# Minibinder variants against a Cenarchaeum methyltransferase

The target was methylated-DNA--[protein]-cysteine S-methyltransferase from unclassified Cenarchaeum.

Target sequence: MNNAERVYKKLMEVPSGMVVSYGELARAAGMVNGSRAVGRIMSRNPYPGIVPCHRVIMSDGKLGGYGYGGTNVKANMLQKEGVPIEGNRVRDKTRIYYFPD

Starting binder sequence: QKIKDMSKEEKLKLLEDIKKEAEENEKEGGDKEKEKEIINKFAKAKKEIFGEKAAKGLPDFIKQVGLKSAISIIIMAYKQMQ

The two are predicted to dock like this:
Amino acid sequence: MNNAERVYKKLMEVPSGMVVSYGELARAAGMVNGSRAVGRIMSRNPYPGIVPCHRVIMSDGKLGGYGYGGTNVKANMLQKEGVPIEGNRVRDKTRIYYFPD
Amino acid sequence: QKIKDMSKEEKLKLLEDIKKEAEENEKEGGDKEKEKEIINKFAKAKKEIFGEKAAKGLPDFIKQVGLKSAISIIIMAYKQMQ
Repeated sequence: MNNAERVYKKLMEVPSGMVVSYGELARAAGMVNGSRAVGRIMSRNPYPGIVPCHRVIMSDGKLGGYGYGGTNVKANMLQKEGVPIEGNRVRDKTRIYYFPD
Repeated sequence: QKIKDMSKEEKLKLLEDIKKEAEENEKEGGDKEKEKEIINKFAKAKKEIFGEKAAKGLPDFIKQVGLKSAISIIIMAYKQMQ
């Protein structure tokens, strides 16, 4: 199983209403210092909105970019899932998903 | 039969059957011509079930995660849709 396969399978575990950092997703996929690599993997998502790469954010809470319509589209998608967005950030720490392993 | 007229359950069954074909081909040594046929079935099913959006990039996705896993991930995503 390669890194991209692990990343996508872990991403599918993140529920609607939650977000995960690039670093935590990389960690859960078994990658060392893999945050940028996760970003590259997400840029090739063949079904944005269904495979939920919009739920991946920066560790400081910033949404970051979204190659499928820009940061505002990402914010709108998260808001529709019940994630409060303020200044293109998720400030509510209870929304941050951590894998149980 | 038109795929877009199928129920959600019928569409999931179609995707699961394509996944089974990929699994069986892999067990039998991964015949490249059979793999091409399976990829074409998957691409057609994905287009008919989900529309044309994000159809671009499917070859790159399959290259990244493998054919069997690409189908599995799309099945998982479709099951979670409301």

All structures and changes in binding described here were predicted by a computational model, not measured.

## 1. A77->F and Q80->A

With A77->F and Q80->A in binder helix 4, the variant ranked worse than the starting design, which remained the template. A77 had rested against target I50, and Q80 had hydrogen-bonded to the backbone of target M12. The variant could not be placed reliably, so crowding by phenylalanine and loss of the glutamine's bond were both possible causes.

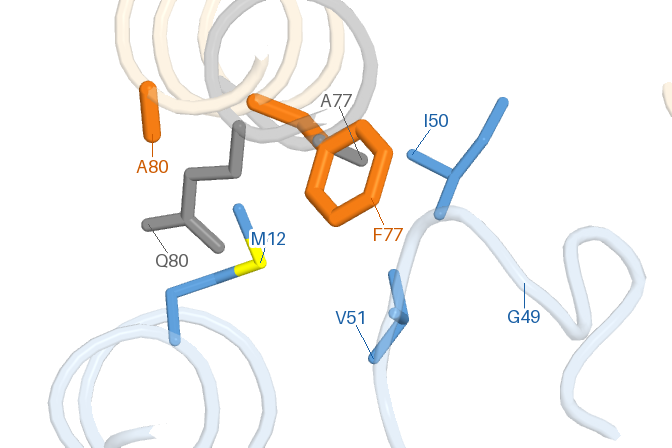
A77->F and Q80->A near target M12, G49, I50 and V51, with old side chains in gray, new ones in orange and target residues in blue. Each close-up shows one of several predicted models, with close polar atoms joined by dashes; only those that persist from model to model count as bonds in the text.

## 2. F50->V

F50->V, in binder helix 2, scored about level with the template and was not kept. Like phenylalanine, valine lay against target Y47 and hydrogen-bonded to it through the binder backbone. The aromatic ring appeared dispensable in this setting.

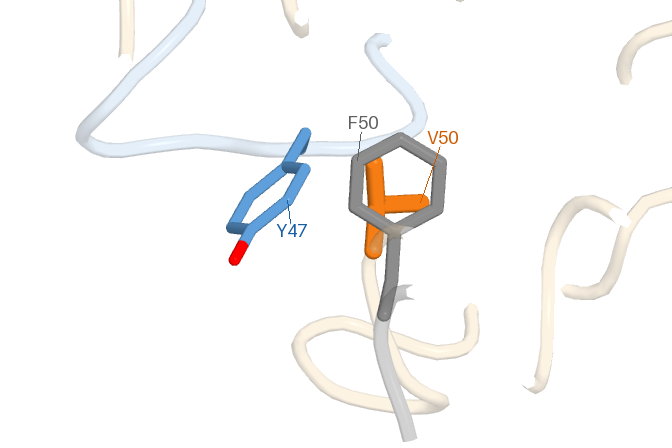
F50->V beside target Y47, with the old binder laid onto the new pose.

## 3. S72->E

The helix 4 mutation S72->E ranked better and became the template. Serine had made no consistent target contact, whereas the longer, negatively charged glutamate reached target K9 and formed a salt bridge, a likely source of the gain. Elsewhere, binder D60 gained a salt bridge with target R44, binder K46 settled against target Y47, and binder F50 shifted from target Y47 to I50.

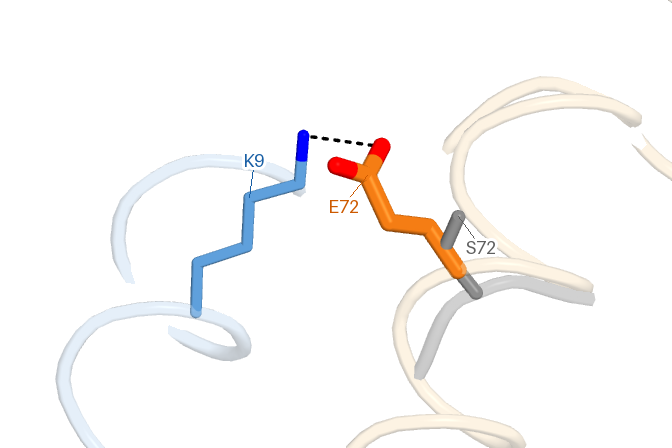
S72->E beside target K9.

## 4. F61->H and S69->Q

Combining F61->H in helix 3 with S69->Q in helix 4 gave a variant that scored far below the template. F61 had nestled against target Y8, P46 and Y47, while S69 had hydrogen-bonded to target E5. No dependable complex emerged. Histidine may have been too polar for that patch of rings, or glutamine too long for the serine's place.

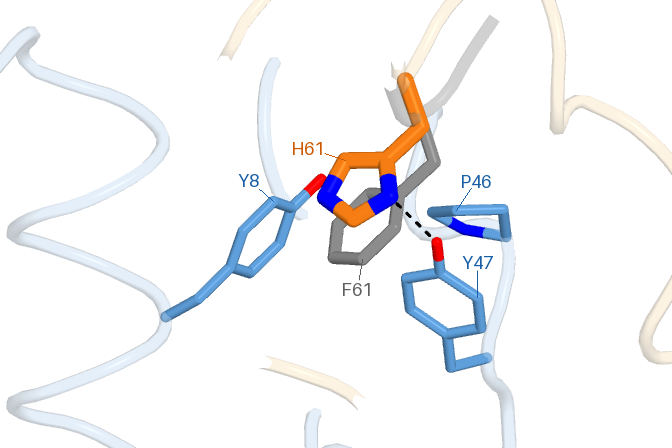
F61->H among target Y8, P46 and Y47.

## 5. Q64->E

Q64->E, in helix 3, ranked worse. Glutamate kept the hydrogen bond from the binder backbone to target N2, turned the contact with target R44 into a salt bridge, and touched target A4. Binder M81 also reached target I50, but binder F61 lost target Y47. The new charge pair may not have repaid that loss or the cost of partly burying a charge.

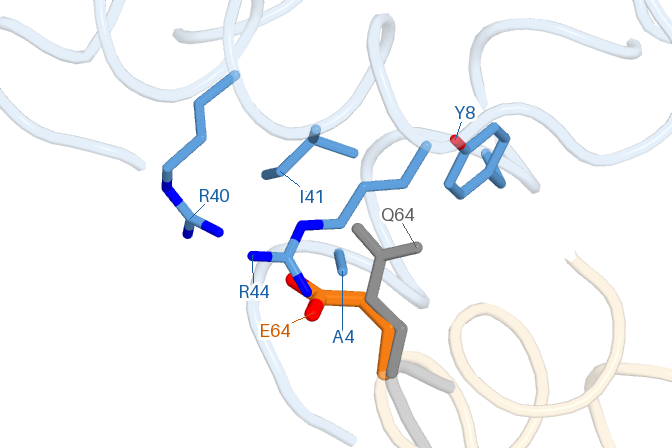
Q64->E with target A4, Y8, R40, I41 and R44.

## 6. Q64->F

At the same position, Q64->F scored below the template. The backbone bond to target N2 persisted, and the ring met target A4 and I41 as well as R44. Binder F50 moved from target I50 back to Y47, and binder M81 picked up target I50. However, binder K46 lost target Y47, and binder D60 lost its salt bridge with target R44, suggesting that the ring fitted at its neighbours' expense.

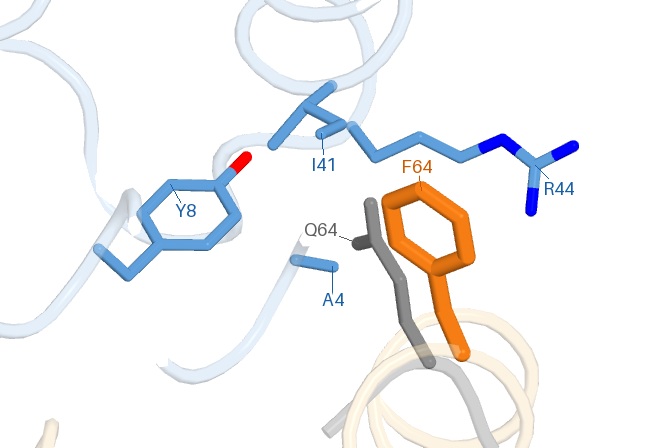
Q64->F with target A4, Y8, I41 and R44.

## 7. G30->N

G30->N, in a binder loop, left the ranking essentially unchanged and was not carried forward. Neither glycine nor asparagine made a lasting contact with the target, consistent with a position outside the interface.

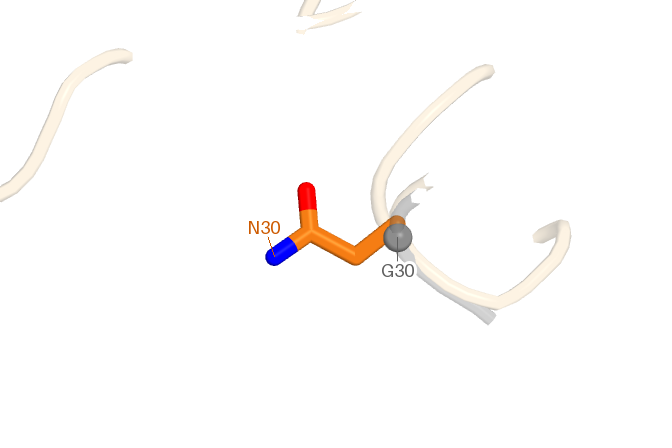
G30->N, with no target residue close enough to be drawn.

## 8. D60->S and Q64->E

The helix 3 pair D60->S and Q64->E ranked worse than the template. Serine gave up the salt bridge from binder D60 to target R44, while E64 formed its own with that arginine and touched target A4. Moving the negative charge along the helix thus preserved a charge pair, but Q64->E had now fared poorly both with and without the nearby aspartate.

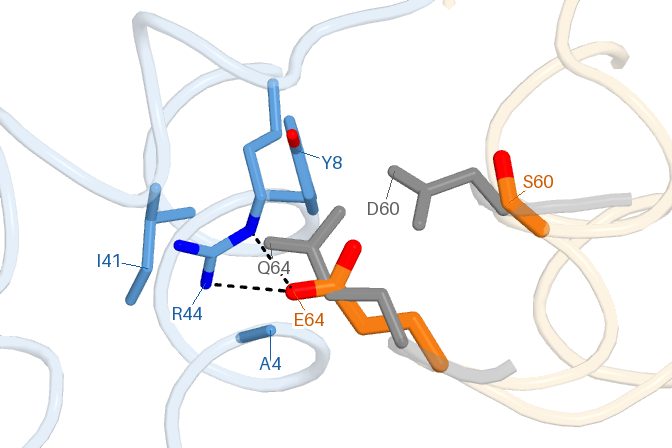
Q64->E and D60->S with target A4, Y8, I41 and R44.

## 9. Q64->M and V65->H

Together, Q64->M and V65->H in helix 3 scored far below the template. Q64 had contacted target N2 and R44, and V65 had sat against target A4, E5 and Y8. The variant's position on the target was uncertain. A larger, more polar histidine plausibly fitted the valine's site badly, although methionine could also have contributed.

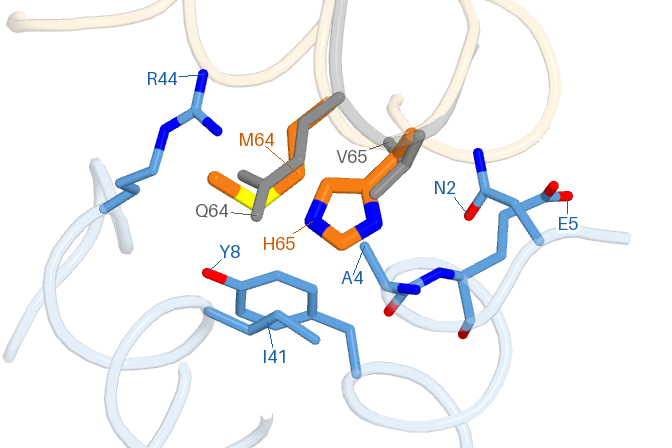
V65->H and Q64->M near target N2, A4, E5, Y8, I41 and R44, with the variant laid onto the template's pose.

## 10. I73->Q

The variant carrying I73->Q in helix 4 ranked far worse. Isoleucine had lain against target Y8 and M12, and with glutamine no convincing arrangement was predicted. Because this single mutation changed polarity much more than size, it suggested that the target's ring and methionine needed a nonpolar partner.

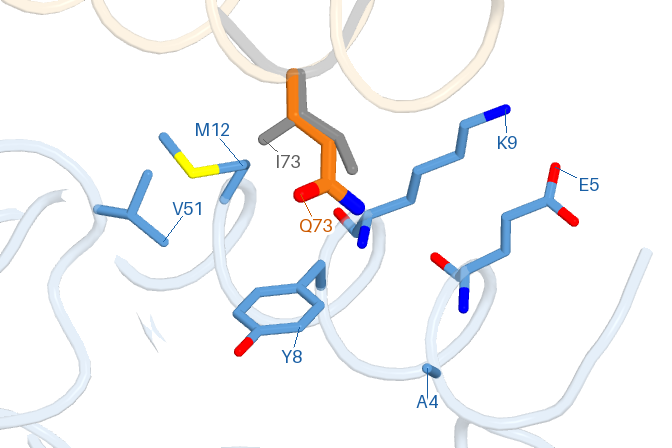
I73->Q near target Y8, K9, M12 and neighbours, with the variant superimposed on the template's pose.

## 11. L58->F and I74->K

L58->F in helix 3, paired with I74->K in helix 4, scored below the template. Phenylalanine pressed against target Y47, which leucine had only grazed, but lysine replaced isoleucine's firm contact with that tyrosine by glancing ones with target Y47 and I50. Binder K46 also lost target Y47, and binder F50 and A77 lost target I50. These losses probably outweighed the new ring contact.

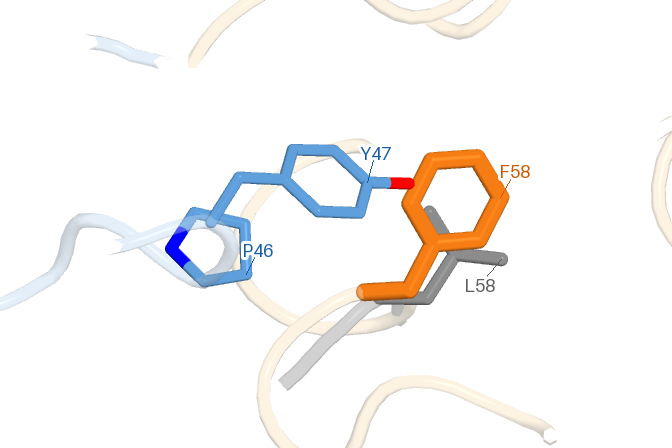
L58->F beside target P46 and Y47.

## 12. K46->M

K46->M, in helix 2, scored far above the template and replaced it. Both side chains contacted target Y47, but with methionine present, the backbone at binder A54 and L58 also hydrogen-bonded to that tyrosine. A flexible, uncharged side chain may have let the ring settle where its hydroxyl could reach helix 3.

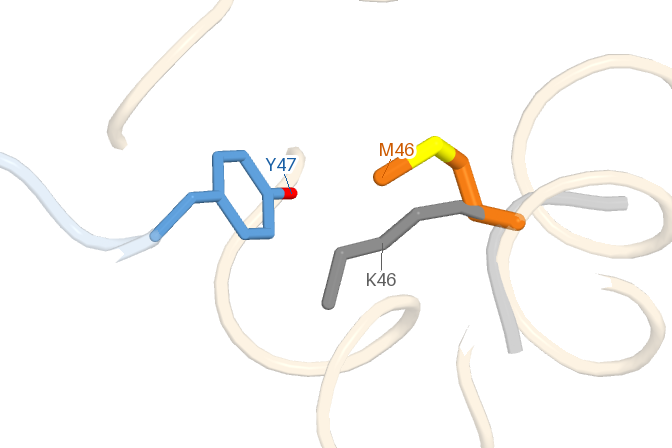
K46->M beside target Y47.

## 13. M46->F and S69->Y

With M46->F in helix 2 and S69->Y in helix 4, the variant ranked far worse than the new template. M46 had leaned on target Y47, and S69 had hydrogen-bonded to target E5 and K9. No trustworthy placement was found. Either ring could have been too bulky for its site, with the larger change in size falling at binder position 69.

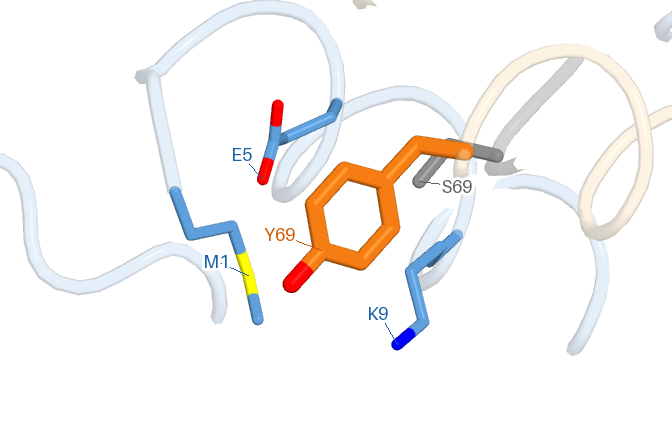
S69->Y near target M1, E5 and K9.

## 14. S69->E and M76->E

The helix 4 mutations S69->E and M76->E scored far below the template. E69 lost the serine's hydrogen bonds to target E5 and K9 and brought a negative charge close to that of E5. E76 still touched target M12, but offered a charged group where methionine had been nonpolar. Both repulsion and a poorer hydrophobic match were plausible, and their shares were not separated.

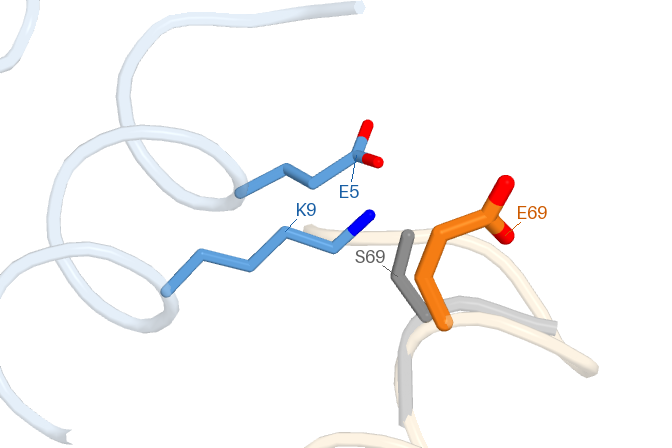
S69->E beside target E5 and K9.

## 15. Q64->Y

In helix 3, Q64->Y ranked far worse. Tyrosine kept the backbone bond to target N2 and spread across target A4, Y8, I41 and R44, but lost the hydrogen bond that glutamine made to the backbone of target R44 in this template. As with glutamate and phenylalanine, extra contact did not help, suggesting that the site preferred a neutral amide of moderate size.

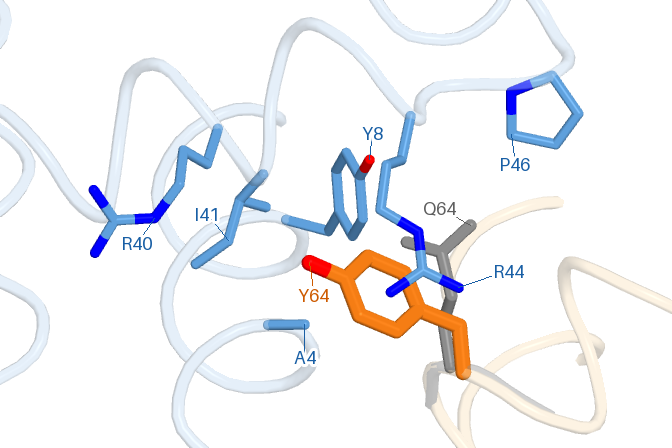
Q64->Y with target A4, Y8, R40, I41, R44 and P46.

## 16. I73->R

I73->R, in helix 4, scored far below the template. Isoleucine had fitted among target Y8, K9 and M12, whereas the arginine variant had no well-defined position on the target. A long, positive side chain probably suited neither the nonpolar surface nor the nearby lysine. Together with I73->Q, this pointed to a need for hydrophobicity here.

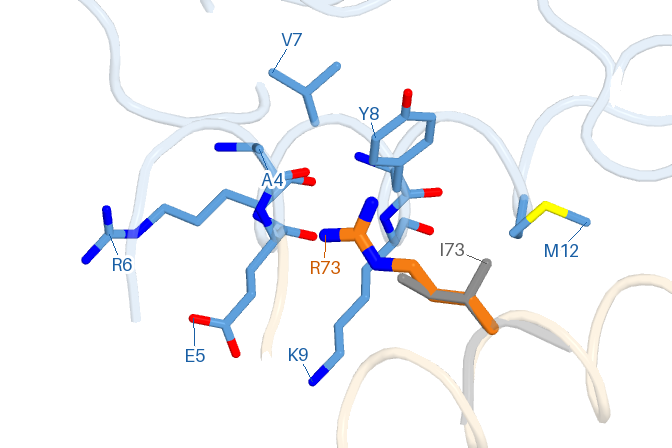
I73->R near target E5, Y8, K9, M12 and neighbours, with the variant overlaid on the template's pose.

## 17. K19->F and L58->V

A variant with K19->F in helix 1 and L58->V in helix 3 ranked better, and both mutations entered the template. Binder position 19 made no consistent target contact before or after, and V58 kept the leucine's backbone hydrogen bond to target Y47. The contacts did not explain the gain, and neither mutation could be credited alone.

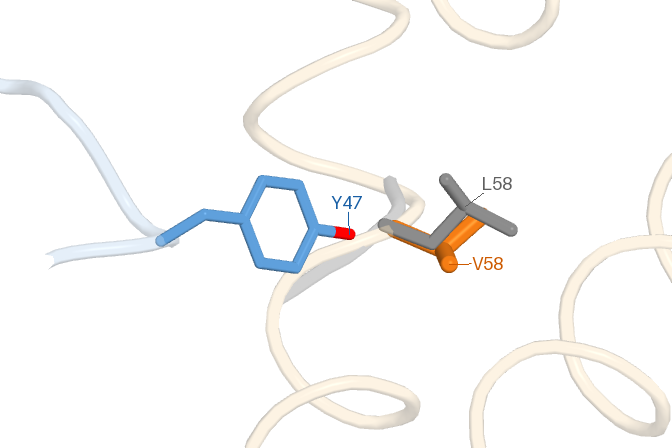
L58->V beside target Y47.

## 18. M46->Q and E72->K

Pairing M46->Q in helix 2 with E72->K in helix 4 made the design rank far worse. Glutamine stayed against target Y47 and hydrogen-bonded to it, but the backbone bonds from binder A54 and V58 to that tyrosine disappeared. The charge reversal removed the salt bridge with target K9, and binder Q80 lost a hydrogen bond to target R55. Interactions that had accompanied earlier gains were undone at both sites, so either mutation could have been costly.

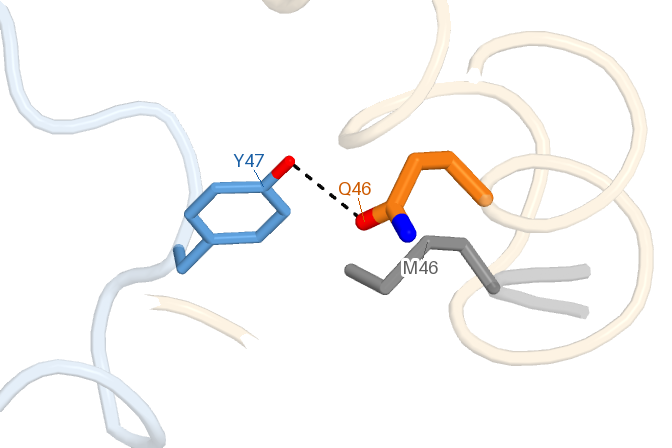
M46->Q beside target Y47.

## 19. I74->V and A77->I

I74->V and A77->I, both in helix 4, scored far below the template. The shorter valine no longer held target Y47, while I77 added target V51 to the alanine's contacts with target M12 and I50. Binder Q64 gained a hydrogen bond to target Y8, but binder F50, I73 and Q80 lost target I50, Y8 and R55, respectively. Redistributing bulk along the helix may have disturbed how it sat.

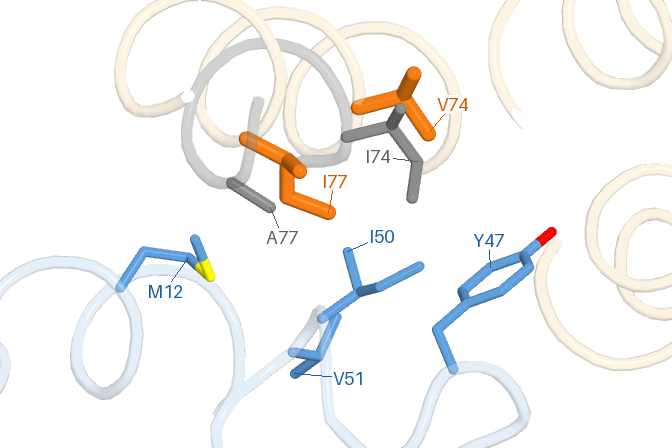
A77->I and I74->V with target M12, Y47, I50 and V51.

## Final design

The best design was variant 17, which carried K19->F, K46->M, L58->V and S72->E. It ranked far better than the starting binder, and its interface was predicted with confidence.

Final binder sequence: QKIKDMSKEEKLKLLEDIFKEAEENEKEGGDKEKEKEIINKFAKAMKEIFGEKAAKGVPDFIKQVGLKSAIEIIIMAYKQMQ

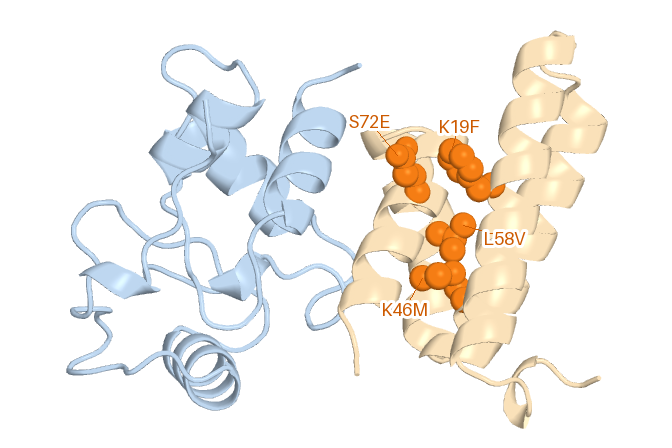
The whole final complex, with the target in pale blue, the binder in pale orange and side chains that differ from the start as orange spheres.

## What the target wanted from a binder

The predictions favored a nonpolar binder face over target Y8, M12, P46, Y47 and I50. Binder F61, V65 and I73 gathered around target Y8, with the clearest evidence for a hydrophobic requirement at I73, while binder F50, I74, M76 and A77 extended the surface. Target Y47 was best served by methionine at binder position 46, accompanied by backbone hydrogen bonds from binder positions 54 and 58.

Around this face, the favored polar residues were closely matched to their partners. Binder position 72 did best with an acid opposite target K9, position 69 with a small serine bonding to target E5 and K9, and position 64 with a neutral glutamine reaching the backbone of target R44. Binder Q80 added hydrogen bonds to target R55 and the M12 backbone.

Predicted binding suffered with polar or charged residues at binder position 73 and with acidic or aromatic ones at 64. Paired mutations also argued, less directly, against histidine at binder positions 61 or 65, larger residues at 69 or 77, a shorter one at 74, charges at 74 or 76, and like charges facing target E5 or K9. New contacts often failed to help when they displaced established ones.